Designing an antibody Fv against co-chaperonin GroES

The target is GroES, the co-chaperonin that caps the GroEL protein-folding chamber. The site spans its N-terminus and a surface of strands and loops, where hydrophobic side chains lie among charged ones.

Target sequence: MTKFKPLGDRILVKRVEAEERTSGGIVIPDTAKEKPIEGTVIAVGPGARDPQGNLIALEVKQGDRVLFGKWSGTEVKLSGEDYIVMKESDVFGTIA

Starting Fv: VH: EVQLVQSGAEVKKPGSSVKVSCKASGYTISEYATSWVRQAPGQGLEWMGVIYDLFDFTNYAQKFQGRVTITADESTSTAYMELSSLRSEDTAVYYCARSESITSPAFLYWGQGTLVTVSS VL: NFMLTQPHSVSESPGKTVTISCTRSSGNAYKFKVQWYQQRPGSAPTTVIYENNKRPSGVPDRFSGSIDSSSNSASLTISGLKTEDEADYYCQSSLDFGLYSVFGGGTKLTVL

In silico complex, binder last:
């Protein structure tokens, strides 16, 4: 498996798999439109630097459930699994 | 051949700490998530927490938050579970188990178990 | 966080079929994926079903698993029951992609 550590204010997110089961076992994704997407934060970067070089730490942490836009971030494949790399600013908020 | 070999049985006094080791053979421990599960005498399995060293991630069951610390050492392919402020109800067999992947959380490989007895 | 509920015990005669249920508490948005473990006295658990209905190598095909997503329930079914199947059986599921796991309370299977 390849280690991945986000840089700066980036985070690595795994999208929540909603219930997709039908009676025949066929899975149908429920994320069809412009609705916000829910995910779990897998890894976080150290934070961004301001113009003076001071570290601005992330508010989002590993394990947080987050809500973000369908078009946020960049999809990446790591060890056969799909993830999304995004900036913390792409996150609308955390859920419970 | 994949194997998880745990440290030997321990007898501890209340208020002390115990650190159980879990050595992985046939793979590098950082490549997979390792969970710790305990079983008190006559009781069921209870999940304690997980380390996923690939992402520098740990998570603990709320019941053990503040008392448990799970770590891993890539150089020796060994995971550790430390439980502090021991009480008599912490008497249990402690298991390490390997999760298959982040999306397939089955525990396909288990350590042999470590009996920790807490008595005054 | 969620809970998994199993019956405390089930019993059945050799050659018959037994089903052990596992019900997840409501309010969980994550896909319900269930593992089943067999534990004989004095031994570590071993996996008999993973990802609802898959068998690890070496597990007989008389062990099967199913899930009913509409009722948040899963079942372990053992057909052609043998005396060696007498054991404790645990279901397990996860939240947040295996980063948080829960076991059911366990079911003692007696083969008469």
């Amino acid at each position: 498996m390849t280690k991945f550590k986000p840089l700066g204010d980036r985070i690595l997110v795994k999208r929540v798999e909603a219930e997709e089961r039908t009676s025949g076992g066929i899975v149908i994704p429920d994320t069809a439109k412009e609705k916000p997407i829910e995910g779990t934060v897998i890894a976080v970067g150290p934070g961004a630097r301001d113009p003076q070089g001071n570290l601005i730490a992330l508010e989002v942490k590993q394990g947080d459930r987050v809500l973000f836009g369908k078009w946020s971030g960049t999809e990446v494949k790591l060890s056969g699994e799909d993830y999304i790399v995004m900036k913390e600013s792409d996150v609308f908020g955390t859920i419970a | 051949e994949v194997q998880l070999v745990q440290s030997g049985a321990e007898v501890k006094k209340p208020g002390s700490s115990v650190k159980v080791s879990c050595k992985a053979s046939g793979y590098t421990i950082s490549e997979y998530a390792t969970s710790w599960v305990r079983q008190a005498p006559g009781q069921g399995l209870e999940w304690m927490g997980v380390i996923y060293d690939l992402f520098d991630f740990t998570n603990y069951a709320q019941k053990f938050q503040g008392r448990v610390t799970i770590t891993a050492d890539e150089s020796t392919s060994t995971a550790y579970m430390e439980l502090s402020s021991l009480r008599s109800e912490d008497t249990a067999v402690y298991y390490c188990a390997r999760s298959e992947s982040i999306t397939s959380p089955a525990f396909l490989y288990w350590g042999q178990g470590t009996l920790v007895t807490v008595s005054s | 966080n969620f809970m998994l509920t199993q019956p405390h015990s089930v019993s059945e005669s050799p050659g018959k079929t037994v089903t052990i249920s596992c019900t997840r508490s409501s309010g969980n948005a994550y896909k319900f994926k269930v593992q089943w473990y067999q534990q004989r006295p004095g031994s570590a658990p071993t996996t008999v079903i993973y990802e609802n209905n898959k068998r690890p190598s070496g597990v007989p095909d008389r062990f099967s698993g199913s899930i009913d997503s509409s009722s948040n329930s899963a079942s372990l079914t053992i057909s052609g029951l043998k005396t060696e199947d007498e054991a404790d059986y645990y279901c397990q599921s996860s939240l947040d992609f295996g980063l948080y796991s829960v076991f059911g309370g366990g079911t003692k299977l007696t083969v008469l």

All structures and effects on binding described here come from computation, with no experiment behind them. HC and LC mark the binder's heavy and light chains, each numbered sequentially, and residues without a chain label belong to the target. Each variant is made from, and compared with, the best design so far, called the baseline.

After the HC I102->L mutation, does binding to the target go down?

Prediction: No, it stays level. In CDR-H3, the isoleucine rests against target I42, E81 and Y83, which leucine only grazes. A salt bridge appears between LC K33 and E17, but the baseline stays as it is.

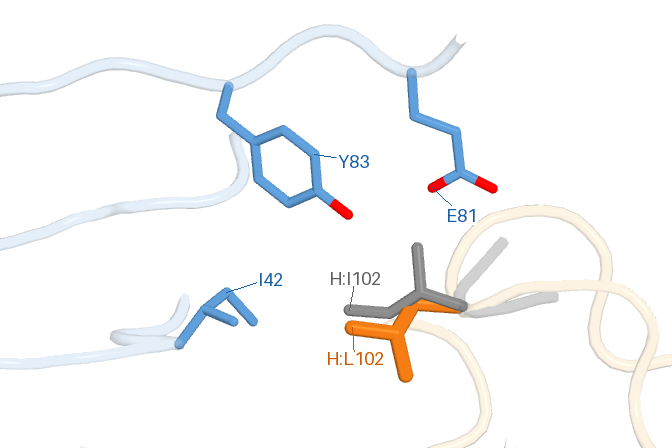
HC I102->L, with the old side chain in gray, the new one in orange, and target I42, E81 and Y83 in blue. Dashes in these pictures mark polar contacts in a single prediction; the discussion ignores those that don't recur across predictions.

Is the HC E31->V variant expected to bind the target more strongly?

Prediction: No, it appears comparable. Valine in CDR-H1 settles against target M1, which glutamate hardly reaches, while HC I102 loses its packing with I42. The changes may offset each other, and the mutation is not kept.

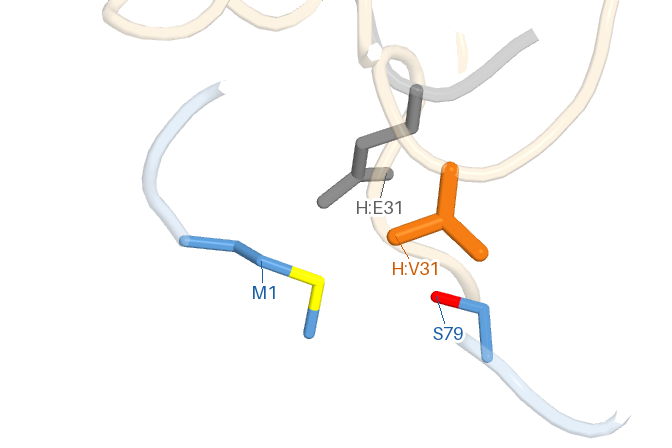
HC E31->V beside target M1 and S79.

Does HC L54->F do anything to binding at all?

Prediction: Yes, it strengthens it. Leucine at this CDR-H2 position leans on target M1. Phenylalanine instead lies along T2, K3 and F4 and forms a backbone-to-backbone hydrogen bond with F4, which HC F55 now contacts too. The larger ring probably seats the loop better against the target's N-terminal segment. Elsewhere, LC K33 gains a salt bridge to E17 and HC I102 eases off I42. This variant becomes the baseline.

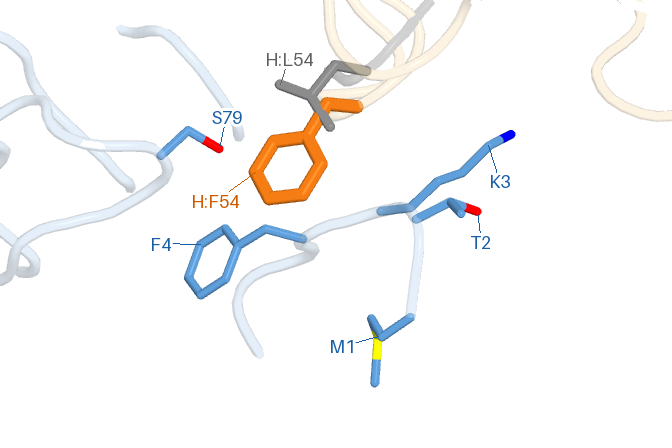
HC L54->F with target M1, T2, K3, F4 and S79.

Would HC F55->V together with LC A29->I make the Fv worse or better at binding?

Prediction: Worse. HC F55 reaches a hydrophobic patch formed by target F4, L12, I42 and Y83, whereas valine covers only I42 and A43. In CDR-L1, isoleucine loses the alanine's backbone hydrogen bond to E19. The pose shifts, and LC Y30 loses its packing against V16 and R65. Either mutation could be responsible, and neither is kept.

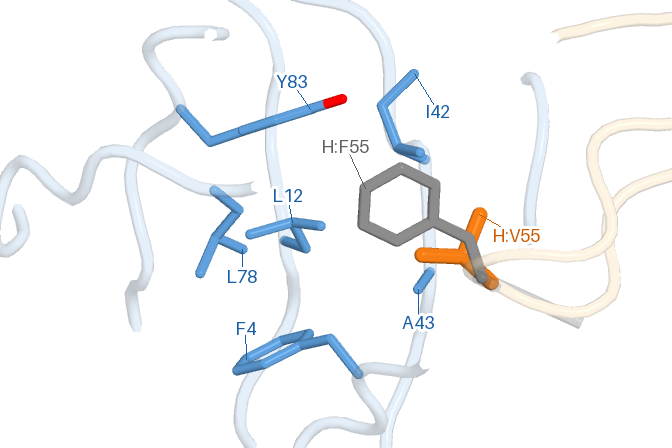
HC F55->V among target F4, L12, I42, A43 and Y83.

With HC F54 now in place, does binding drop after HC I102->L?

Prediction: No, it stays level. Here the isoleucine only brushes target K14, I42 and Y83. Leucine sits against Y83 and hydrogen bonds to E81 through its backbone, but these contacts bring no clear advantage, so the baseline stands.

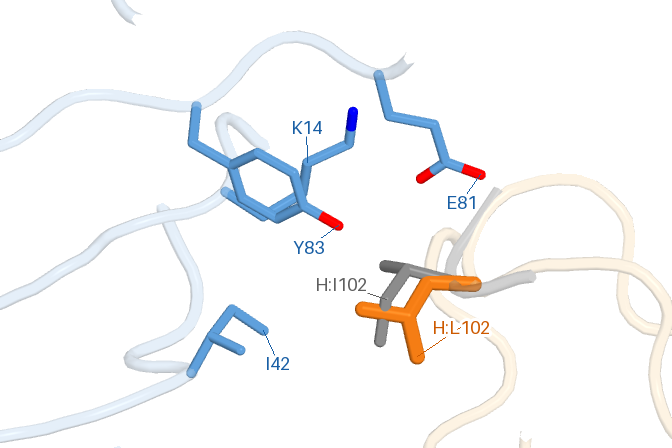
HC I102->L near target K14, I42, E81 and Y83.

Is the variant with HC F55->M and LC K31->Y expected to bind more strongly?

Prediction: No, it appears to bind far more weakly. It gives up the ring in the hydrophobic patch, along with a CDR-L1 lysine that lies against target E17 and pairs with its backbone. The variant cannot be placed reliably on the target, so its contacts cannot explain the loss. Both mutations are dropped.

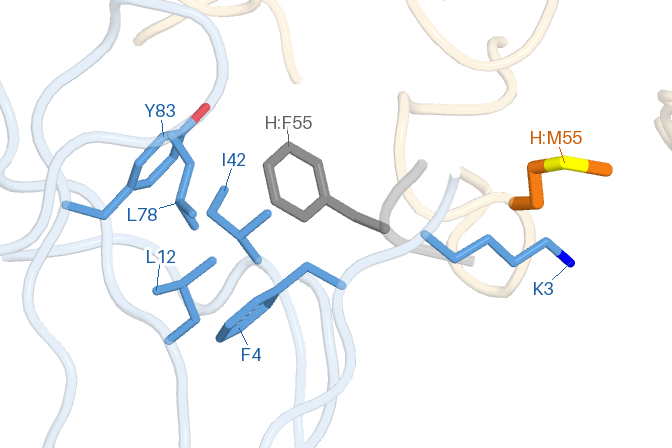
HC F55->M, laid onto the earlier design's pose, with target F4, L12, I42 and Y83.

Does combining HC F54->L with LC A29->I affect binding?

Prediction: Yes, it weakens it. Leucine falls back to target M1 and K3, losing the backbone bond to F4, and isoleucine again loses the one to E19. Undoing the earlier gain likely accounts for part of the decline. LC Y30 also loses its packing in both variants carrying LC I29, which hints at a further cost. The baseline is unchanged.

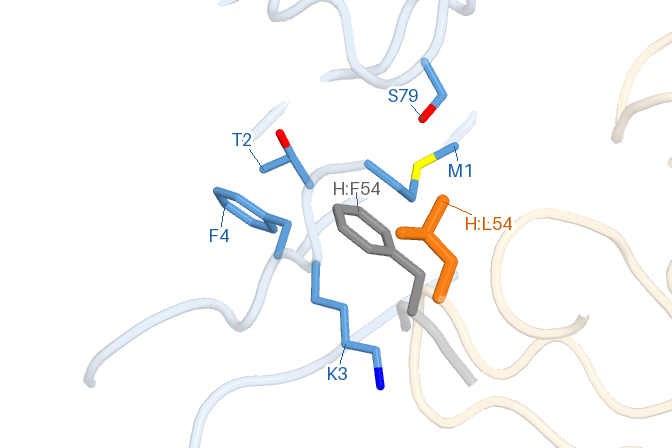
HC F54->L alongside target M1, T2, K3 and F4.

Would LC Y30->E make binding worse or better?

Prediction: Worse. This CDR-L1 tyrosine lies against target V16 and R65 and hydrogen bonds to R65. Glutamate keeps the V16 contact and forms a salt bridge with R65. Charged groups are costly to pull out of water, so the ion pair may not repay the loss of a ring against the arginine. Tyrosine stays.

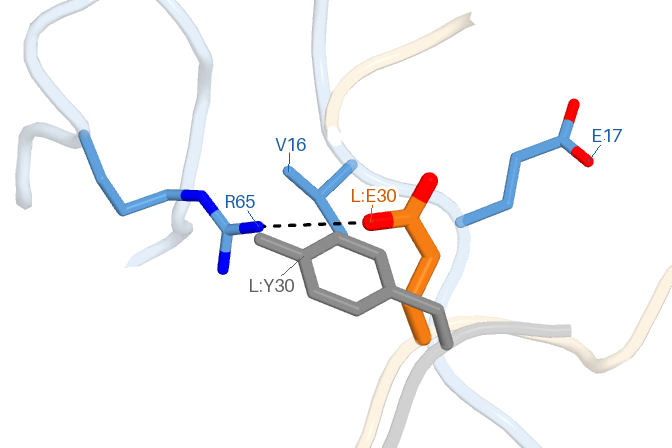
LC Y30->E facing target V16, E17 and R65.

After HC D53->Y and HC F57->A, does binding go down?

Prediction: Yes, it goes down. Tyrosine replaces a salt bridge to target K3 with simple packing, although HC D56 takes over the ion pair. Alanine keeps the phenylalanine's contact with Q62 but not G63, and the backbones of HC F55 and HC D56 lose their hydrogen bonds to Q62. CDR-H2 seems less well anchored, and the pair is discarded.

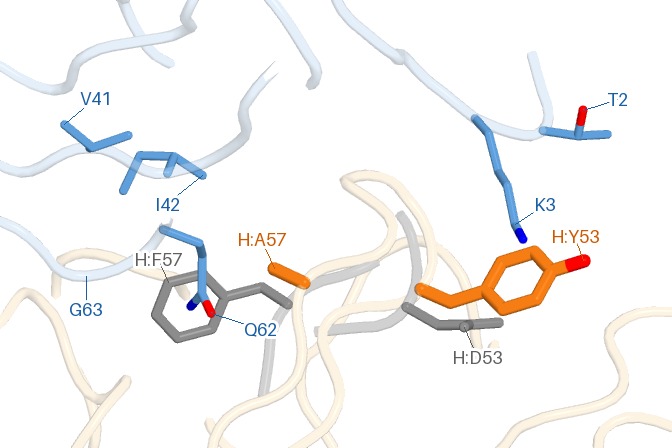
HC F57->A and HC D53->Y with target K3, I42, Q62 and G63.

Is the HC F57->S variant expected to bind more strongly?

Prediction: No, it appears to bind more weakly. Serine hydrogen bonds to target Q62 but gives up the ring's cover over Q62 and G63. HC F55 also loses F4, and LC K33 its salt bridge. Broad packing seems worth more here than a small polar contact, so phenylalanine is retained.

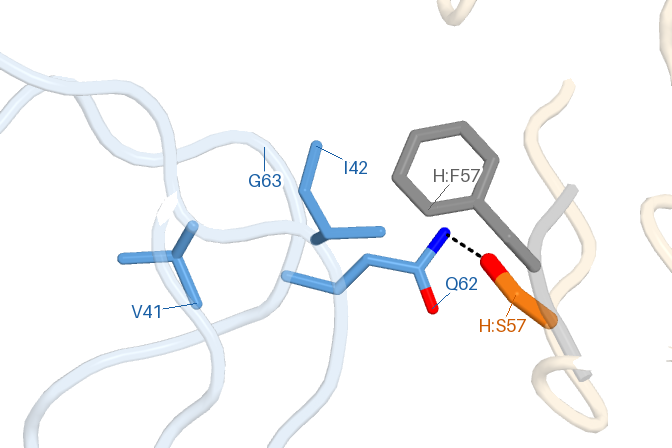
HC F57->S near target V41, I42, Q62 and G63.

Do HC D56->L and HC S101->L together do anything to binding?

Prediction: Yes, they weaken it. The backbone bond from HC position 56 to target Q62 survives, while HC position 101 trades a hydrogen bond to E81 for nonpolar contact. Leucines may be poor partners for this charged part of the surface, even though neighboring CDR-H3 residues gain contacts. The effects cannot be separated, and neither mutation is kept.

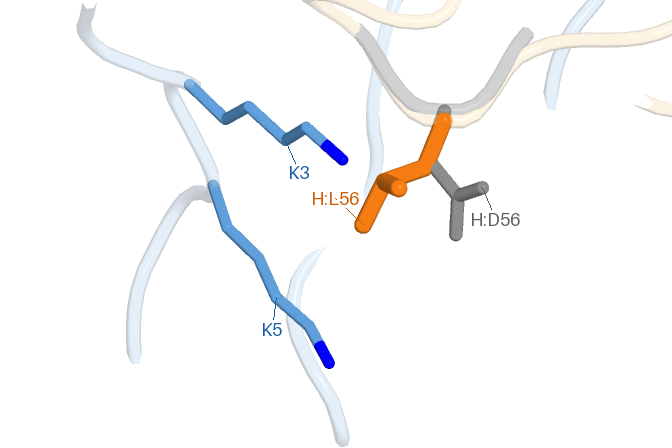
HC D56->L beside target K3 and K5.

Would HC T103->S make the Fv worse or better at binding the target?

Prediction: Better. Threonine in CDR-H3 presses against target E81 and hydrogen bonds to it. Serine keeps that bond and also engages E81 through its backbone, while HC I102 regains I42. Removing a methyl group may let the loop settle closer. This is the new baseline.

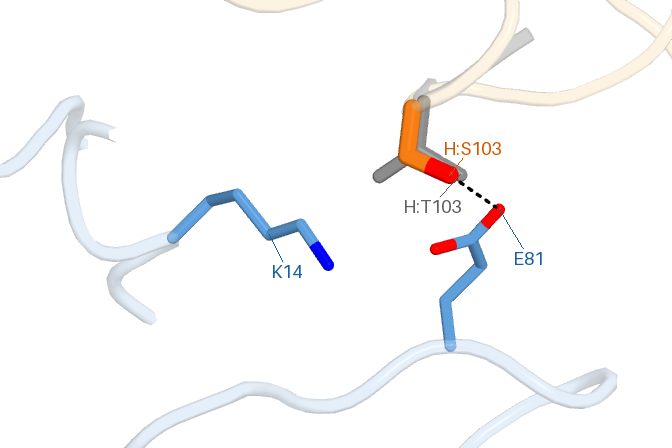
HC T103->S with target K14 and E81.

Does binding fall after HC F55->Y and HC F57->T?

Prediction: Yes, it falls. Tyrosine stays in the hydrophobic patch and hydrogen bonds to target Y83, but loses F4 and the backbone bond to Q62. Threonine bonds to Q62 and the I42 backbone while giving up G63. Bonds from the LC to E19 and from the HC S103 backbone to E81 also disappear. The new polar contacts apparently fail to compensate, and the baseline stands.

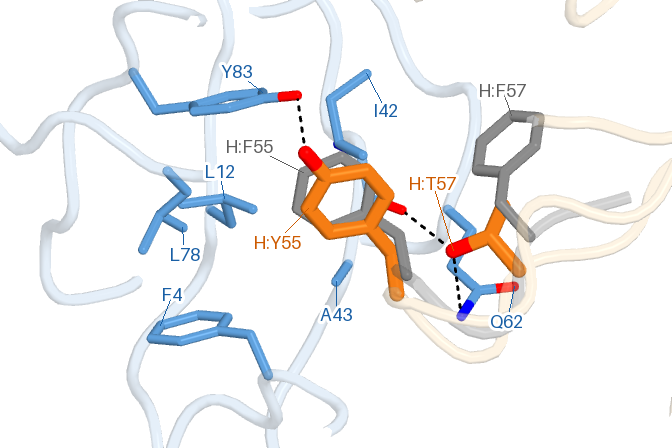
HC F55->Y and HC F57->T among target F4, L12, I42, Q62 and Y83.

Is the variant with HC S30->N and HC I102->L expected to bind more strongly?

Prediction: Yes, it appears to. In CDR-H1, serine's contact with target M1 gives way to a hydrogen bond from asparagine to the T2 backbone. Leucine lies against K14 and Y83, where isoleucine meets I42, E81 and Y83. Leucine alone is neutral on earlier baselines, which points toward asparagine, but that mutation is not tested separately. Both are carried forward.

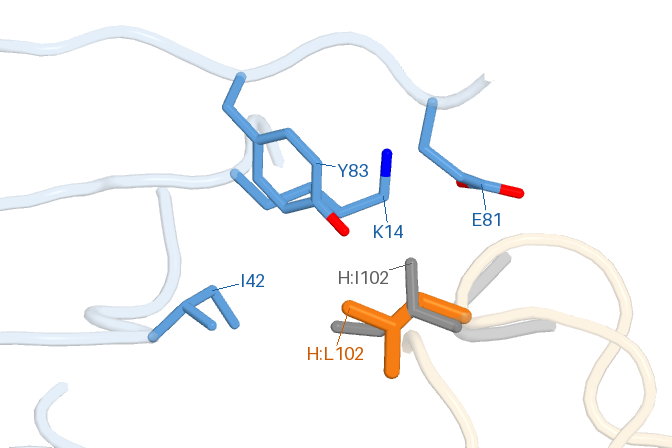
HC I102->L beside target K14, I42, E81 and Y83.

Does LC K31->N do anything to binding at all?

Prediction: Not really, it is neutral. Lysine's packing and backbone bond with target E17 are replaced by asparagine's contact with E20, and LC K33 loses its salt bridge. This edge of the interface seems to tolerate rearrangement. Lysine remains in the baseline.

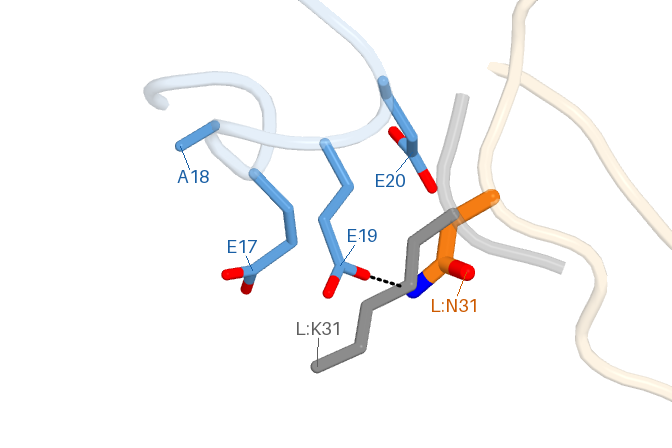
LC K31->N along target E17, A18, E19 and E20.

Would HC E31->R with LC D96->L make binding worse or better?

Prediction: Better. Arginine reaches target S79 with a hydrogen bond, where glutamate has no stable contact. In CDR-L3, leucine exchanges aspartate's hydrogen bond to T40 for packing against T40 and G63. Framework residue HC E74 also gains bonds to T2, and the LC N28 backbone bonds to T22. Longer reach, added nonpolar contact or both may help, and the pair joins the baseline.

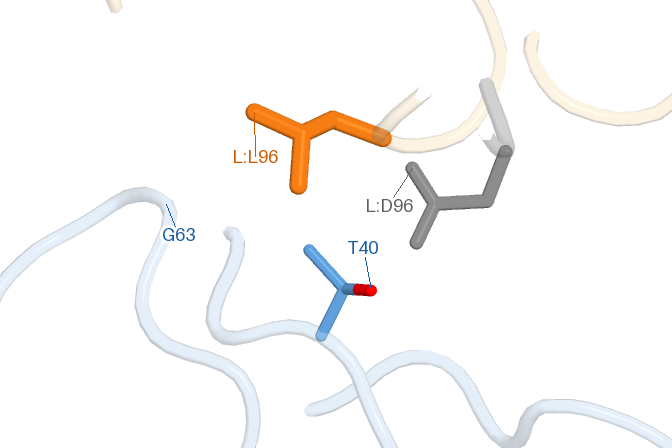
LC D96->L with target T40 and G63, the old binder laid onto the new pose.

After LC F97->D, does binding go down?

Prediction: Yes, it goes down. This CDR-L3 ring spans target K14, V16 and T40. Aspartate still touches K14 and hydrogen bonds to T40 but loses V16, while CDR-L1 trades backbone bonds at T22 for others at E17 and E19. The surface seems to prefer a broad nonpolar partner despite its lysine, so phenylalanine stays.

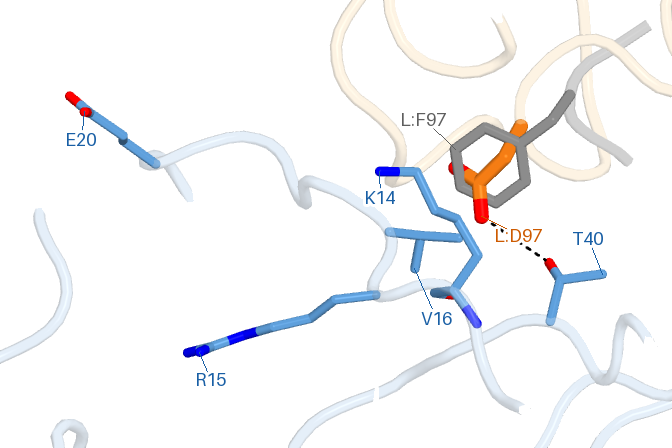
LC F97->D near target K14, R15, V16 and T40.

Is the variant with HC D53->S and HC F54->Y expected to bind more strongly?

Prediction: No, it appears to bind far more weakly. Serine loses the salt bridge to target K3, while tyrosine keeps the phenylalanine's contacts with T2, K3 and F4. The bonds from HC E74 to T2 and LC N28 to T22 also go. The lost charge is a plausible cause, but the added hydroxyl cannot be excluded, and the contacts do not fully explain so large a drop. Neither mutation is kept.

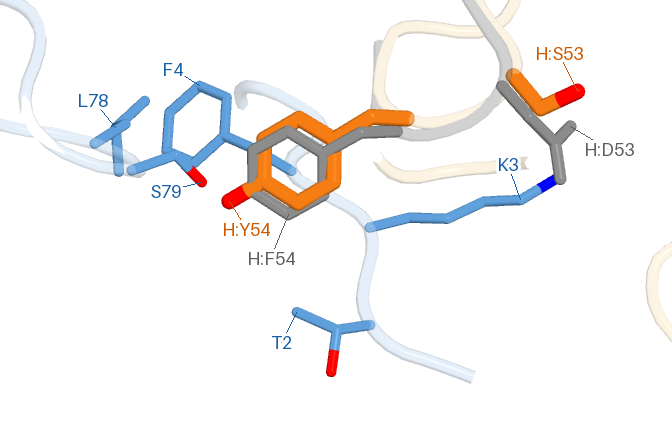
HC F54->Y and HC D53->S with target T2, K3, F4, L78 and S79.

The best design carries HC S30->N, HC E31->R, HC L54->F, HC I102->L, HC T103->S and LC D96->L. It is predicted to bind far better than the starting Fv, with a confidently modelled interface.

Final Fv: VH: EVQLVQSGAEVKKPGSSVKVSCKASGYTINRYATSWVRQAPGQGLEWMGVIYDFFDFTNYAQKFQGRVTITADESTSTAYMELSSLRSEDTAVYYCARSESLSSPAFLYWGQGTLVTVSS VL: NFMLTQPHSVSESPGKTVTISCTRSSGNAYKFKVQWYQQRPGSAPTTVIYENNKRPSGVPDRFSGSIDSSSNSASLTISGLKTEDEADYYCQSSLLFGLYSVFGGGTKLTVL

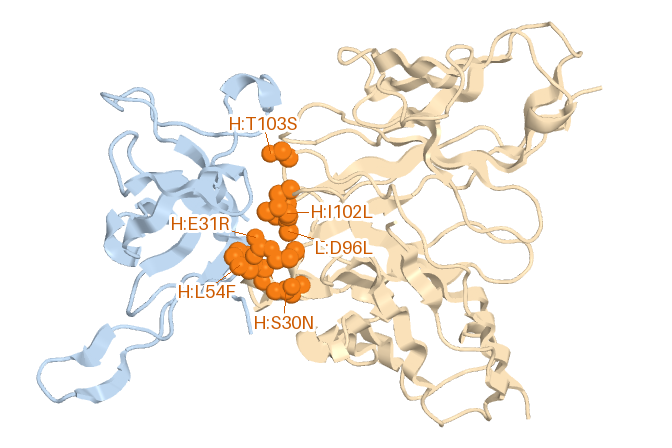
The final complex, with the target in pale blue, the binder in pale orange, and side chains that differ from the start as orange spheres.

For this target, the predictions favor an aromatic CDR-H2: HC F54 along target T2 to F4, HC F55 in the hydrophobic patch around L12, I42 and Y83, and HC F57 over Q62 and G63. On the other chain they favor rings at LC Y30, against V16 and R65, and at LC F97, across K14, V16 and T40.

Around these rings, the favored design pairs acidic HC D53 and HC D56 with K3, and offers E81 the small hydroxyl side chains of HC S101 and HC S103. It also has hydrogen-bonding side chains at HC positions 30 and 31 and leucines at HC 102 and LC 96, though their predicted gains come only from paired mutations.

The predictions argue against shrinking the rings or trading them for a hydrogen bond or salt bridge. Less directly, paired mutations warn against tyrosine at HC 54 or HC 55, a bulky residue at LC 29, and removing the polar partners of target K3 and E81.